Mutating a nanobody against a Thermofilum SWIM-type protein

The target, a SWIM-type domain-containing protein from Thermofilum: MRRRDPSRQEVRETLRQAEKLVKDSLETAKTDSLSEAIRQLYQVFPKEQWLERAVTRYLLATVEEQSRHTWLVKGVPELGDKKAYYLVTQVGDKYECSCYNAPFGWTRRKNICTHIAAVMLYKRRRYIDEYISDENNDY

The starting nanobody: DVQLVESGGGVVQPGGSLRLSCVASGYTSDIIVMGWYRQAPGKEREKVAHIFSTGRTYYADSAKGRFTISRDESKNTVYLQMNSLRPEDTAAYYCRALQFGREEFYWGQGTLVTVSS

The two are predicted to dock like this:
Amino acid sequence: MRRRDPSRQEVRETLRQAEKLVKDSLETAKTDSLSEAIRQLYQVFPKEQWLERAVTRYLLATVEEQSRHTWLVKGVPELGDKKAYYLVTQVGDKYECSCYNAPFGWTRRKNICTHIAAVMLYKRRRYIDEYISDENNDY
Amino acid sequence: DVQLVESGGGVVQPGGSLRLSCVASGYTSDIIVMGWYRQAPGKEREKVAHIFSTGRTYYADSAKGRFTISRDESKNTVYLQMNSLRPEDTAAYYCRALQFGREEFYWGQGTLVTVSS
């Protein structure tokens, strides 16, 4: 069954949930993999509001892996998105998002967008789960 | 490529202590976790401990209470303090790391720890 678009109320509630989760993750030693991924991402990009929006996108299950280096991120109008989907790709250590292109993206901010941040959070959580699970015993 | 160089192994009597070090270099992105594994002769390699970039640690049951993993943020160095050593701790000890955005783990060459009278 495909997920339907979240209502405005669902997005607002999820944003409040994300704000609490980010605060708790940064202020406590929670051991779950999502909390660890949030802390790691903050170490690299210490921007709480940006991180809260990324966590919101993650909690709304907007990130869909297409390949090892390609993800679709479902647009959320209440977060300012105008497209139904955004394409995030990884080339080496760098990420690109289809919300940015030469004609319209020339003046965009130099910082990474929250679509990319949601993908980074998705990937970090997966790696952390693999490393702390019993299945992380391969050699 | 990430290179891991272990040091600090040696021969020690039961009840003694050793401190292993592992220095990471050549990384192009953050290293999200570093850890120690060991392999005794005739046995499978096993996890001993790991530490995330945030400082969070994990210990295998065999290490709890006796070993402490730590890191030096400024040098991407991880340490394993091993106290109350026993003959069953005799093994080659390997450093392992995961760099974000890469799909492979990196291994050191190992350092030998021998606990014997």
């Amino acid at each position: 069954m495909r997920r339907r678009d979240p209502s405005r109320q669902e997005v607002r509630e999820t944003l409040r949930q994300a704000e609490k989760l980010v605060k708790d993750s940064l202020e406590t030693a929670k051991t779950d993999s999502l909390s660890e991924a949030i802390r790691q991402l903050y170490q690299v990009f210490p921007k709480e509001q940006w991180l809260e929006r990324a966590v919101t996108r993650y909690l709304l299950a907007t990130v869909e892996e297409q390949s090892r280096h390609t993800w679709l991120v479902k647009g959320v109008p209440e977060l300012g998105d105008k497209k139904a989907y955004y394409l995030v790709t990884q080339v080496g250590d760098k990420y690109e998002c289809s919300c940015y292109n030469a004609p319209f993206g020339w003046t965009r901010r130099k910082n990474i967008c929250t679509h990319i941040a949601a993908v980074m959070l998705y990937k970090r959580r997966r790696y952390i789960d693999e490393y702390i699970s019993d299945e992380n015993n391969d050699y | 490529d990430v290179q891991l160089v272990e040091s600090g192994g040696g021969v020690v009597q039961p009840g003694g202590s050793l401190r292993l070090s592992c220095v990471a270099s050549g990384y192009t992105s953050d290293i999200i976790v570093m850890g120690w594994y060991r392999q005794a002769p005739g046995k499978e390699r096993e996890k001993v401990a790991h530490i995330f970039s945030t400082g969070r640690t994990y210990y295998a049951d065999s290490a709890k209470g006796r070993f402490t993993i730590s890191r030096d943020e400024s040098k991407n160095t991880v340490y394993l303090q091993m106290n109350s050593l026993r003959p069953e701790d005799t093994a080659a000890y390997y450093c392992r790391a995961l760099q974000f955005g890469r799909e492979e783990f990196y291994w050191g060459q190992g350092t030998l720890v021998t606990v014997s009278s």

The site was mostly helical, with target Glu36, Arg39, Gln40 and Gln43 on one side and the stretch from Lys123 to Ile132 on the other, bordered by Arg68, His69, Gln90 and Asp93. Numbering runs sequentially along each chain, without an antibody scheme. All structures and binding outcomes here were computed, not measured. Each candidate was built on the baseline, the best design so far, and compared with it.

The first candidate paired F100Y with E103M in CDR3. Phe100 had rested against target Tyr95, Met120, Lys123, Arg124 and Tyr127, while Glu103 formed a salt bridge with target Arg68. This binder was predicted to stick far worse than the baseline. No reliable pose emerged, and either the added hydroxyl or the lost charge could have been responsible.

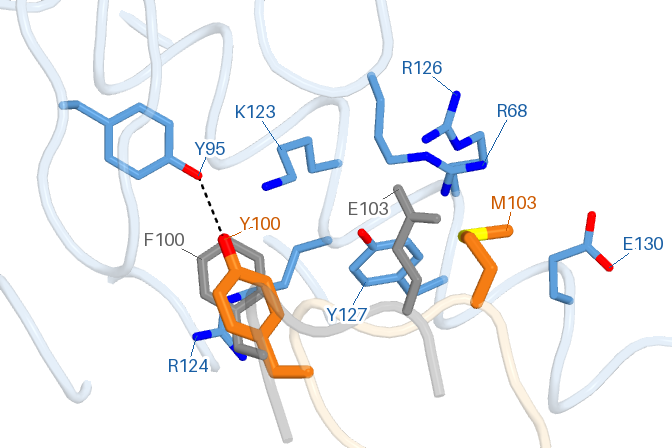
F100Y and E103M near target Arg68, Arg124 and Tyr127, with old side chains gray, new ones orange and target residues blue. In every panel, a dashed line is a polar contact in that particular model; the description keeps to bonds found in a majority of the models.

F52L and T54N came together in CDR2. Phe52 had lain against target Glu36, Ile128 and Ile132, and Thr54 had hydrogen-bonded to Glu36 while touching Arg39 and Gln40. The pair seemed to diminish predicted affinity sharply. The binder could not be placed with confidence, perhaps because a close fit was disturbed, though neither mutation was tested alone.

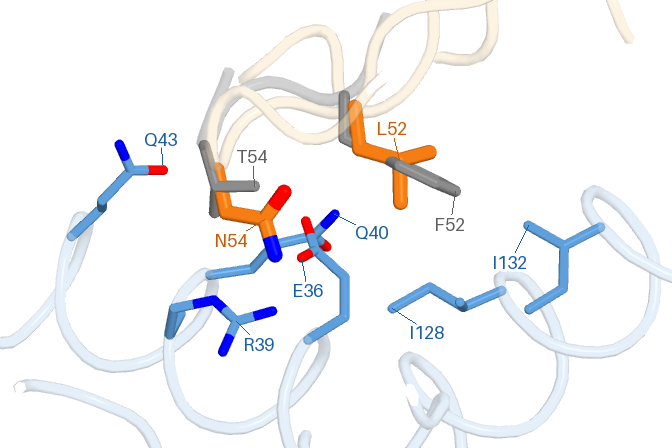
F52L and T54N, overlaid on the baseline pose, near target Glu36, Gln40 and Ile128.

G35M added a side chain in CDR1, where glycine had only grazed target Tyr131. Introducing it kept predicted affinity about level. Met35 packed against the tyrosine, and binder Lys47 and His50 gained hydrogen bonds to it, but binder Arg56 came close to the like-charged target Arg39, possibly offsetting those gains. Gly35 stayed.

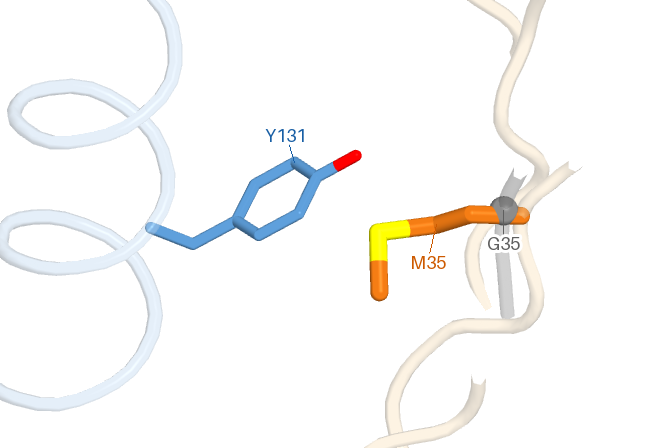
G35M beside target Tyr131.

F100L replaced the CDR3 ring lying among target Tyr95, Met120, Lys123, Arg124 and Tyr127. With it included, the binder was expected to track the baseline closely. Leucine retained only Arg124 and Tyr127, and the pose shifted, trading several polar contacts for others. The ring appeared dispensable, but the baseline was unchanged.

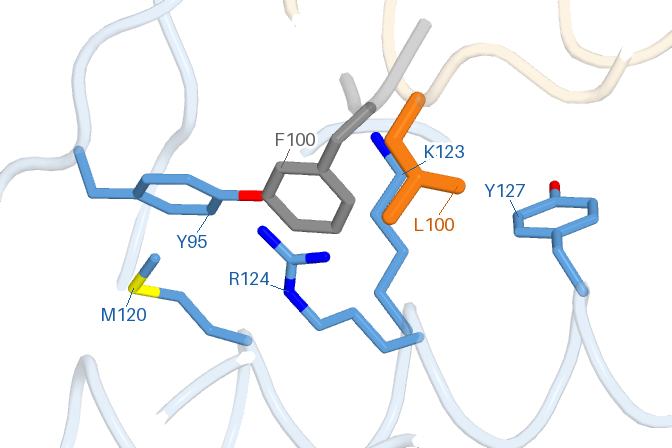
F100L among target Lys123, Arg124 and Tyr127.

H50I and R56E altered CDR2, where His50 had touched target Tyr131 and Arg56 had leaned on target Thr31, hydrogen-bonding to its backbone. Their joint effect on predicted binding was a large reduction, with no dependable pose. Losing the histidine's packing or placing an acid near target Asp32 and Glu36 might explain it.

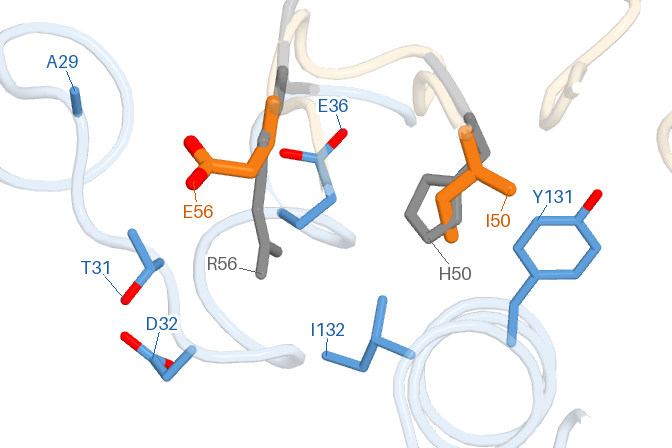
H50I and R56E, overlaid on the baseline pose, near target Thr31, Glu36 and Tyr131.

R102S removed a CDR3 arginine that had formed a salt bridge with target Asp93. It had essentially no effect on computed binding and was not kept. Serine found no lasting partner, suggesting that the bridge contributed little, as is common for charge pairs exposed to water.

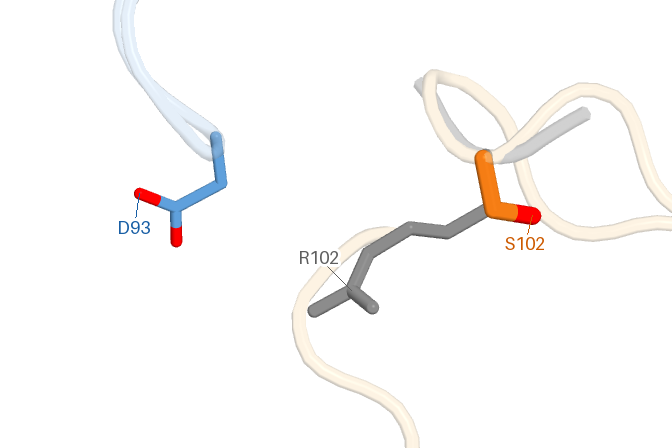
R102S near target Asp93.

T28K changed a CDR1 threonine that had hydrogen-bonded to the same Asp93. The binder bearing it was predicted to stick about as well as the baseline, which stood. Despite its complementary charge, lysine only brushed the aspartate, another sign that this contact mattered little.

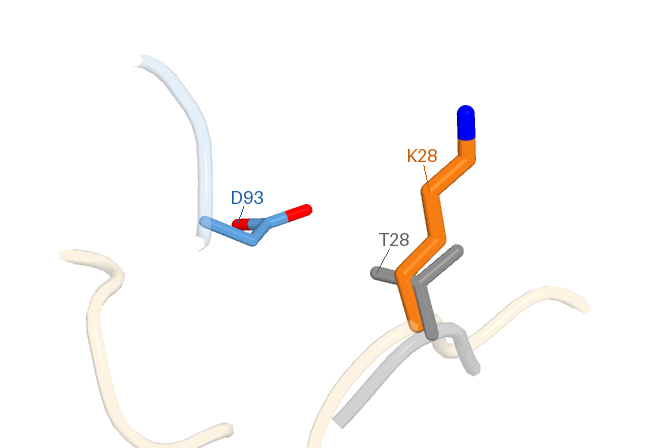
T28K near target Asp93.

F100W enlarged the CDR3 ring that sat against target Tyr95, Met120, Lys123, Arg124 and Tyr127. It seemed to cut predicted affinity severely, leaving no trustworthy pose. Since leucine had been tolerated, tryptophan was probably too bulky for the space.

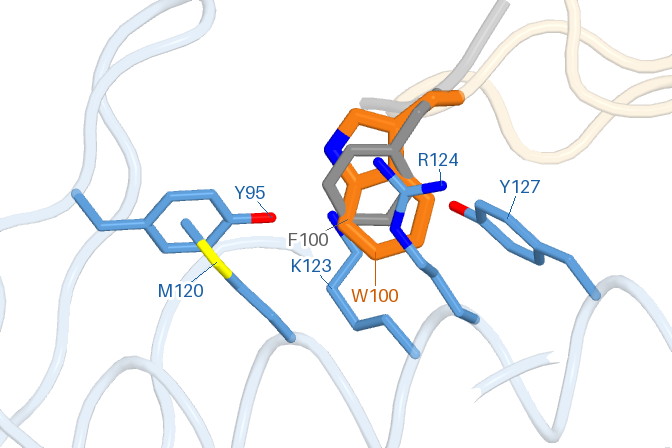
F100W among target Tyr95, Arg124 and Tyr127.

R56L replaced the CDR2 arginine that touched target Thr31 and hydrogen-bonded to its backbone. Introducing it raised predicted affinity, and this candidate became the baseline. Leucine gave up the hydrogen bond but kept the packing. A neutral side chain may have suited a spot with both the positive target Arg39 and acidic residues nearby.

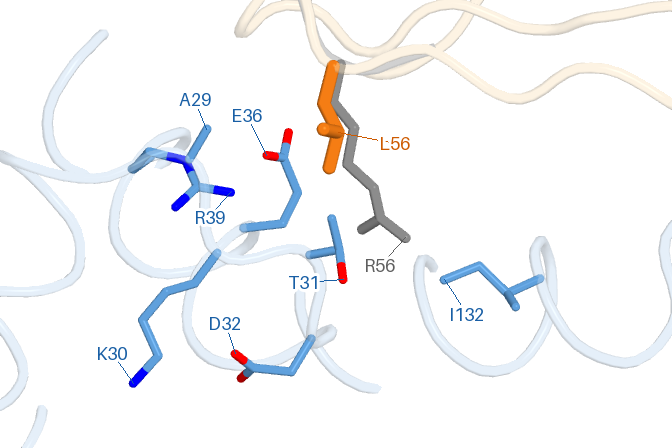
R56L near target Thr31, Glu36 and Arg39.

F105R put a charge in CDR3 where phenylalanine had rested on target Tyr131. With it, the binder was expected to perform much like the baseline. Arginine formed a salt bridge with target Asp134, while binder Ile32 lost its packing on target Gln40. The exchange looked roughly even, and Phe105 stayed.

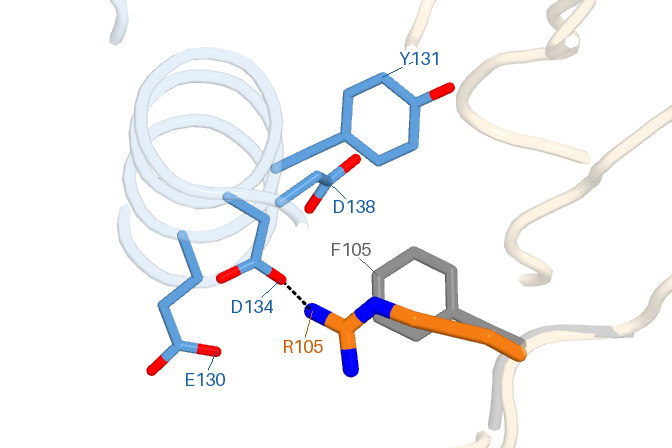
F105R near target Tyr131 and Asp134.

Q99N and G101A arrived together in CDR3. Gln99 had made no consistent target contact, and the backbone of Gly101 had hydrogen-bonded to target Gln90. Their effect on predicted binding was an improvement, and both joined R56L in the baseline. Asn99 still had no steady partner, and Ala101 merely grazed target Asp93. Elsewhere, binder Gly35 gained a backbone hydrogen bond to target Tyr131 and CDR2 added packing on target Gln43 and Ala29, while several polar contacts disappeared. The binder may have settled differently, but neither mutation could be credited alone.

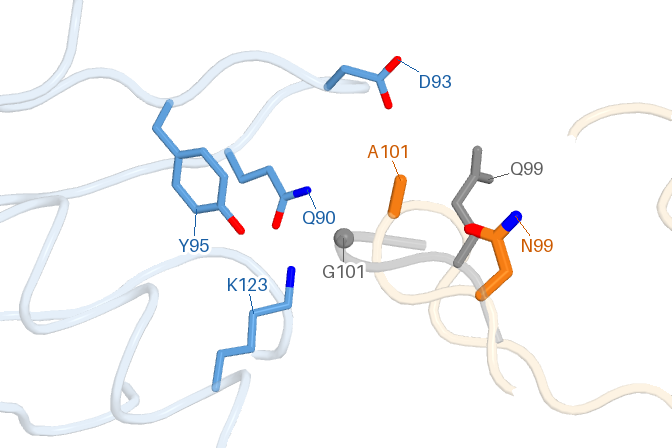
Q99N and G101A near target Gln90 and Asp93.

V33W enlarged a CDR1 valine that packed against target Tyr131. It greatly weakened computed binding. Tryptophan found no stable contact, the pose moved, and binder Gly35 and His50 lost their contacts with Tyr131. The large ring probably could not fit where valine had.

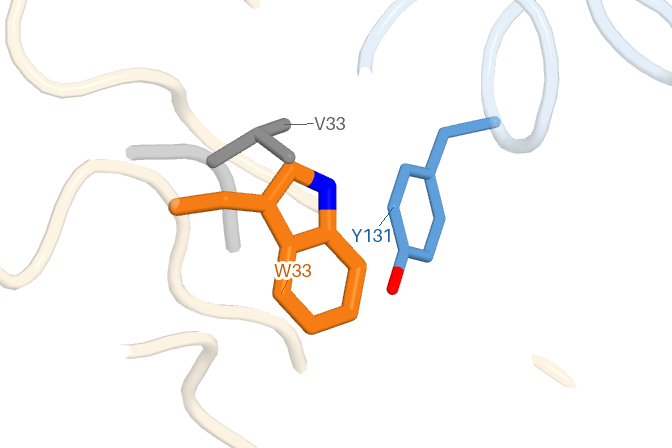
V33W beside target Tyr131.

G35R replaced the CDR1 glycine whose backbone now hydrogen-bonded to target Tyr131. The binder bearing it was predicted to stick worse than the baseline. Arginine packed on the tyrosine and bonded to its backbone, but binder His50 lost its packing there, and contacts with target Gln40 and Gln43 were rearranged. Methionine had been tolerated on an earlier baseline, so arginine's charge or extra reach may have been the problem.

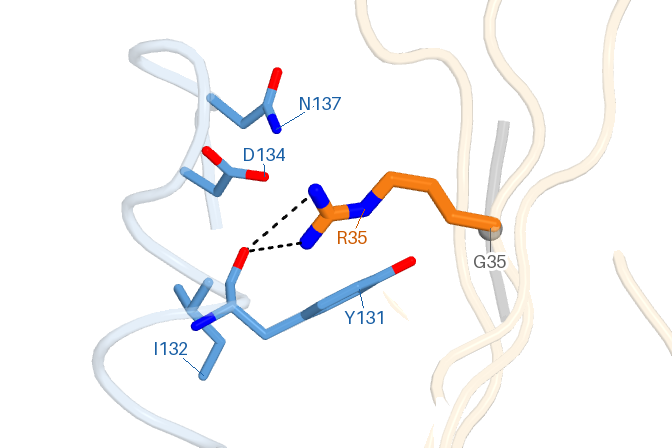
G35R near target Tyr131, Ile132 and Asp134.

E103I replaced a CDR3 glutamate that by now formed salt bridges with target Arg68 and Lys123 and hydrogen bonds with target His69 and Tyr127. It seemed to diminish predicted affinity drastically, and no credible pose remained. A hydrophobic side chain could supply none of those bonds, which may also explain the earlier candidate containing E103M.

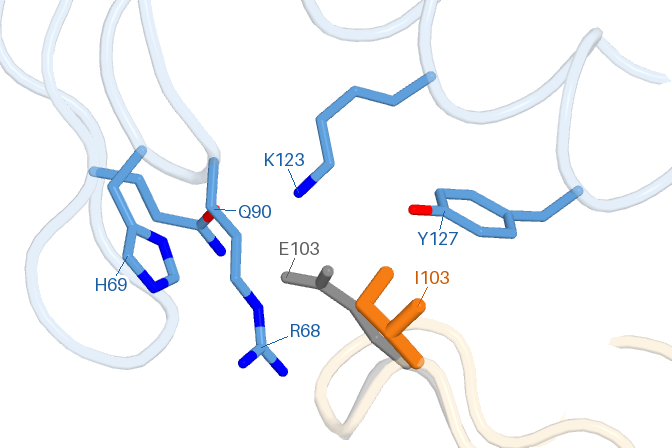
E103I among target Arg68, His69, Lys123 and Tyr127.

A97K lengthened a CDR3 alanine that had lightly touched target Tyr131. Introducing it lowered predicted affinity steeply. Lysine made no steady contact, binder Glu103 lost its bond to target His69, and binder Phe105 left target Tyr127. A long, charged side chain at the base of the loop may have disturbed its shape.

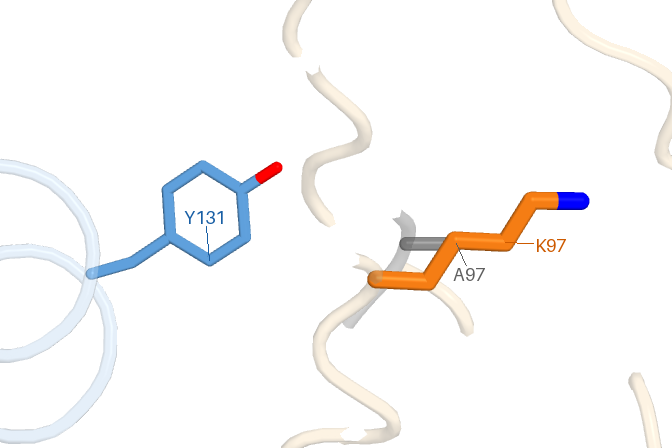
A97K near target Tyr131.

F100I exchanged the CDR3 phenylalanine, now lying against target Lys123, Arg124 and Tyr127, for a branched aliphatic residue. With it included, the binder was expected to outbind the baseline by a wide margin, and it was kept. Isoleucine held all three contacts and added a backbone hydrogen bond to Lys123. The backbone of binder Ala101 bonded to target His69 and Gln90, although Glu103 lost its bridge to Arg68. Branching close to the backbone may have seated the loop better. Leucine had only broken even, though on a different baseline.

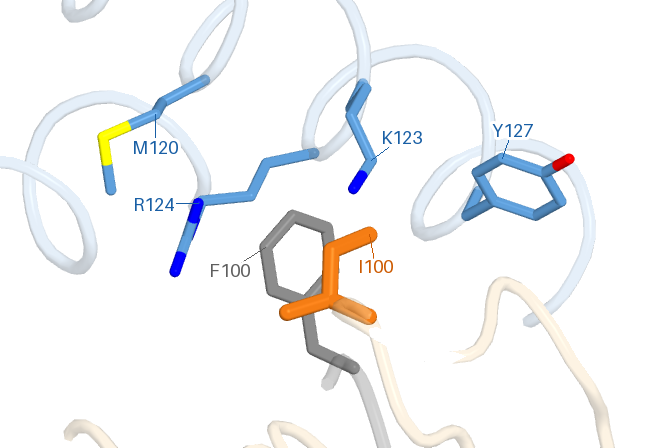
F100I among target Lys123, Arg124 and Tyr127.

The best design overall carried R56L, Q99N, F100I and G101A. It had a confidently modelled interface and was predicted to bind far better than the starting nanobody.

Its sequence: DVQLVESGGGVVQPGGSLRLSCVASGYTSDIIVMGWYRQAPGKEREKVAHIFSTGLTYYADSAKGRFTISRDESKNTVYLQMNSLRPEDTAAYYCRALNIAREEFYWGQGTLVTVSS

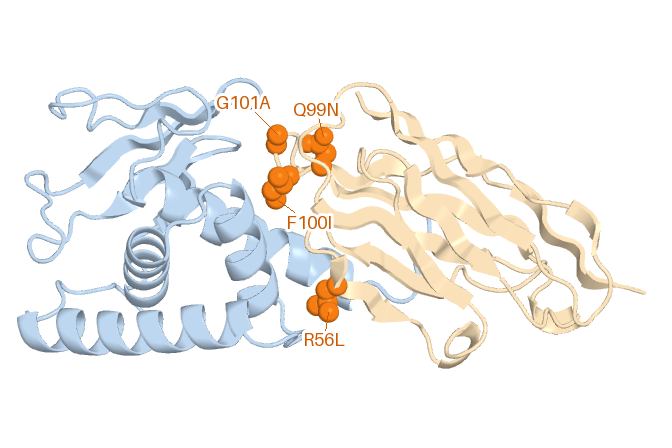
The final complex, with the target pale blue, the binder pale orange and side chains that differ from the start as orange spheres.

For this target, the predictions favored a compact hydrophobic residue at binder position 100, ideally isoleucine, against target Lys123, Arg124 and Tyr127, and a glutamate at 103 to meet Lys123, His69 and Tyr127. Around target Tyr131, they favored small binder residues at 33 and 97, with glycine sufficient at 35. In CDR2, they favored leucine at 56 against target Thr31, and retaining His50, Phe52 and Thr54, although those three were changed only within double mutants. Asn99 and Ala101 were supported as a pair, while positions 28, 102 and 105 tolerated the substitutions tried. The predictions argued against tryptophan at 33 or 100, long positive side chains at 35 or 97, and a hydrophobic replacement for Glu103.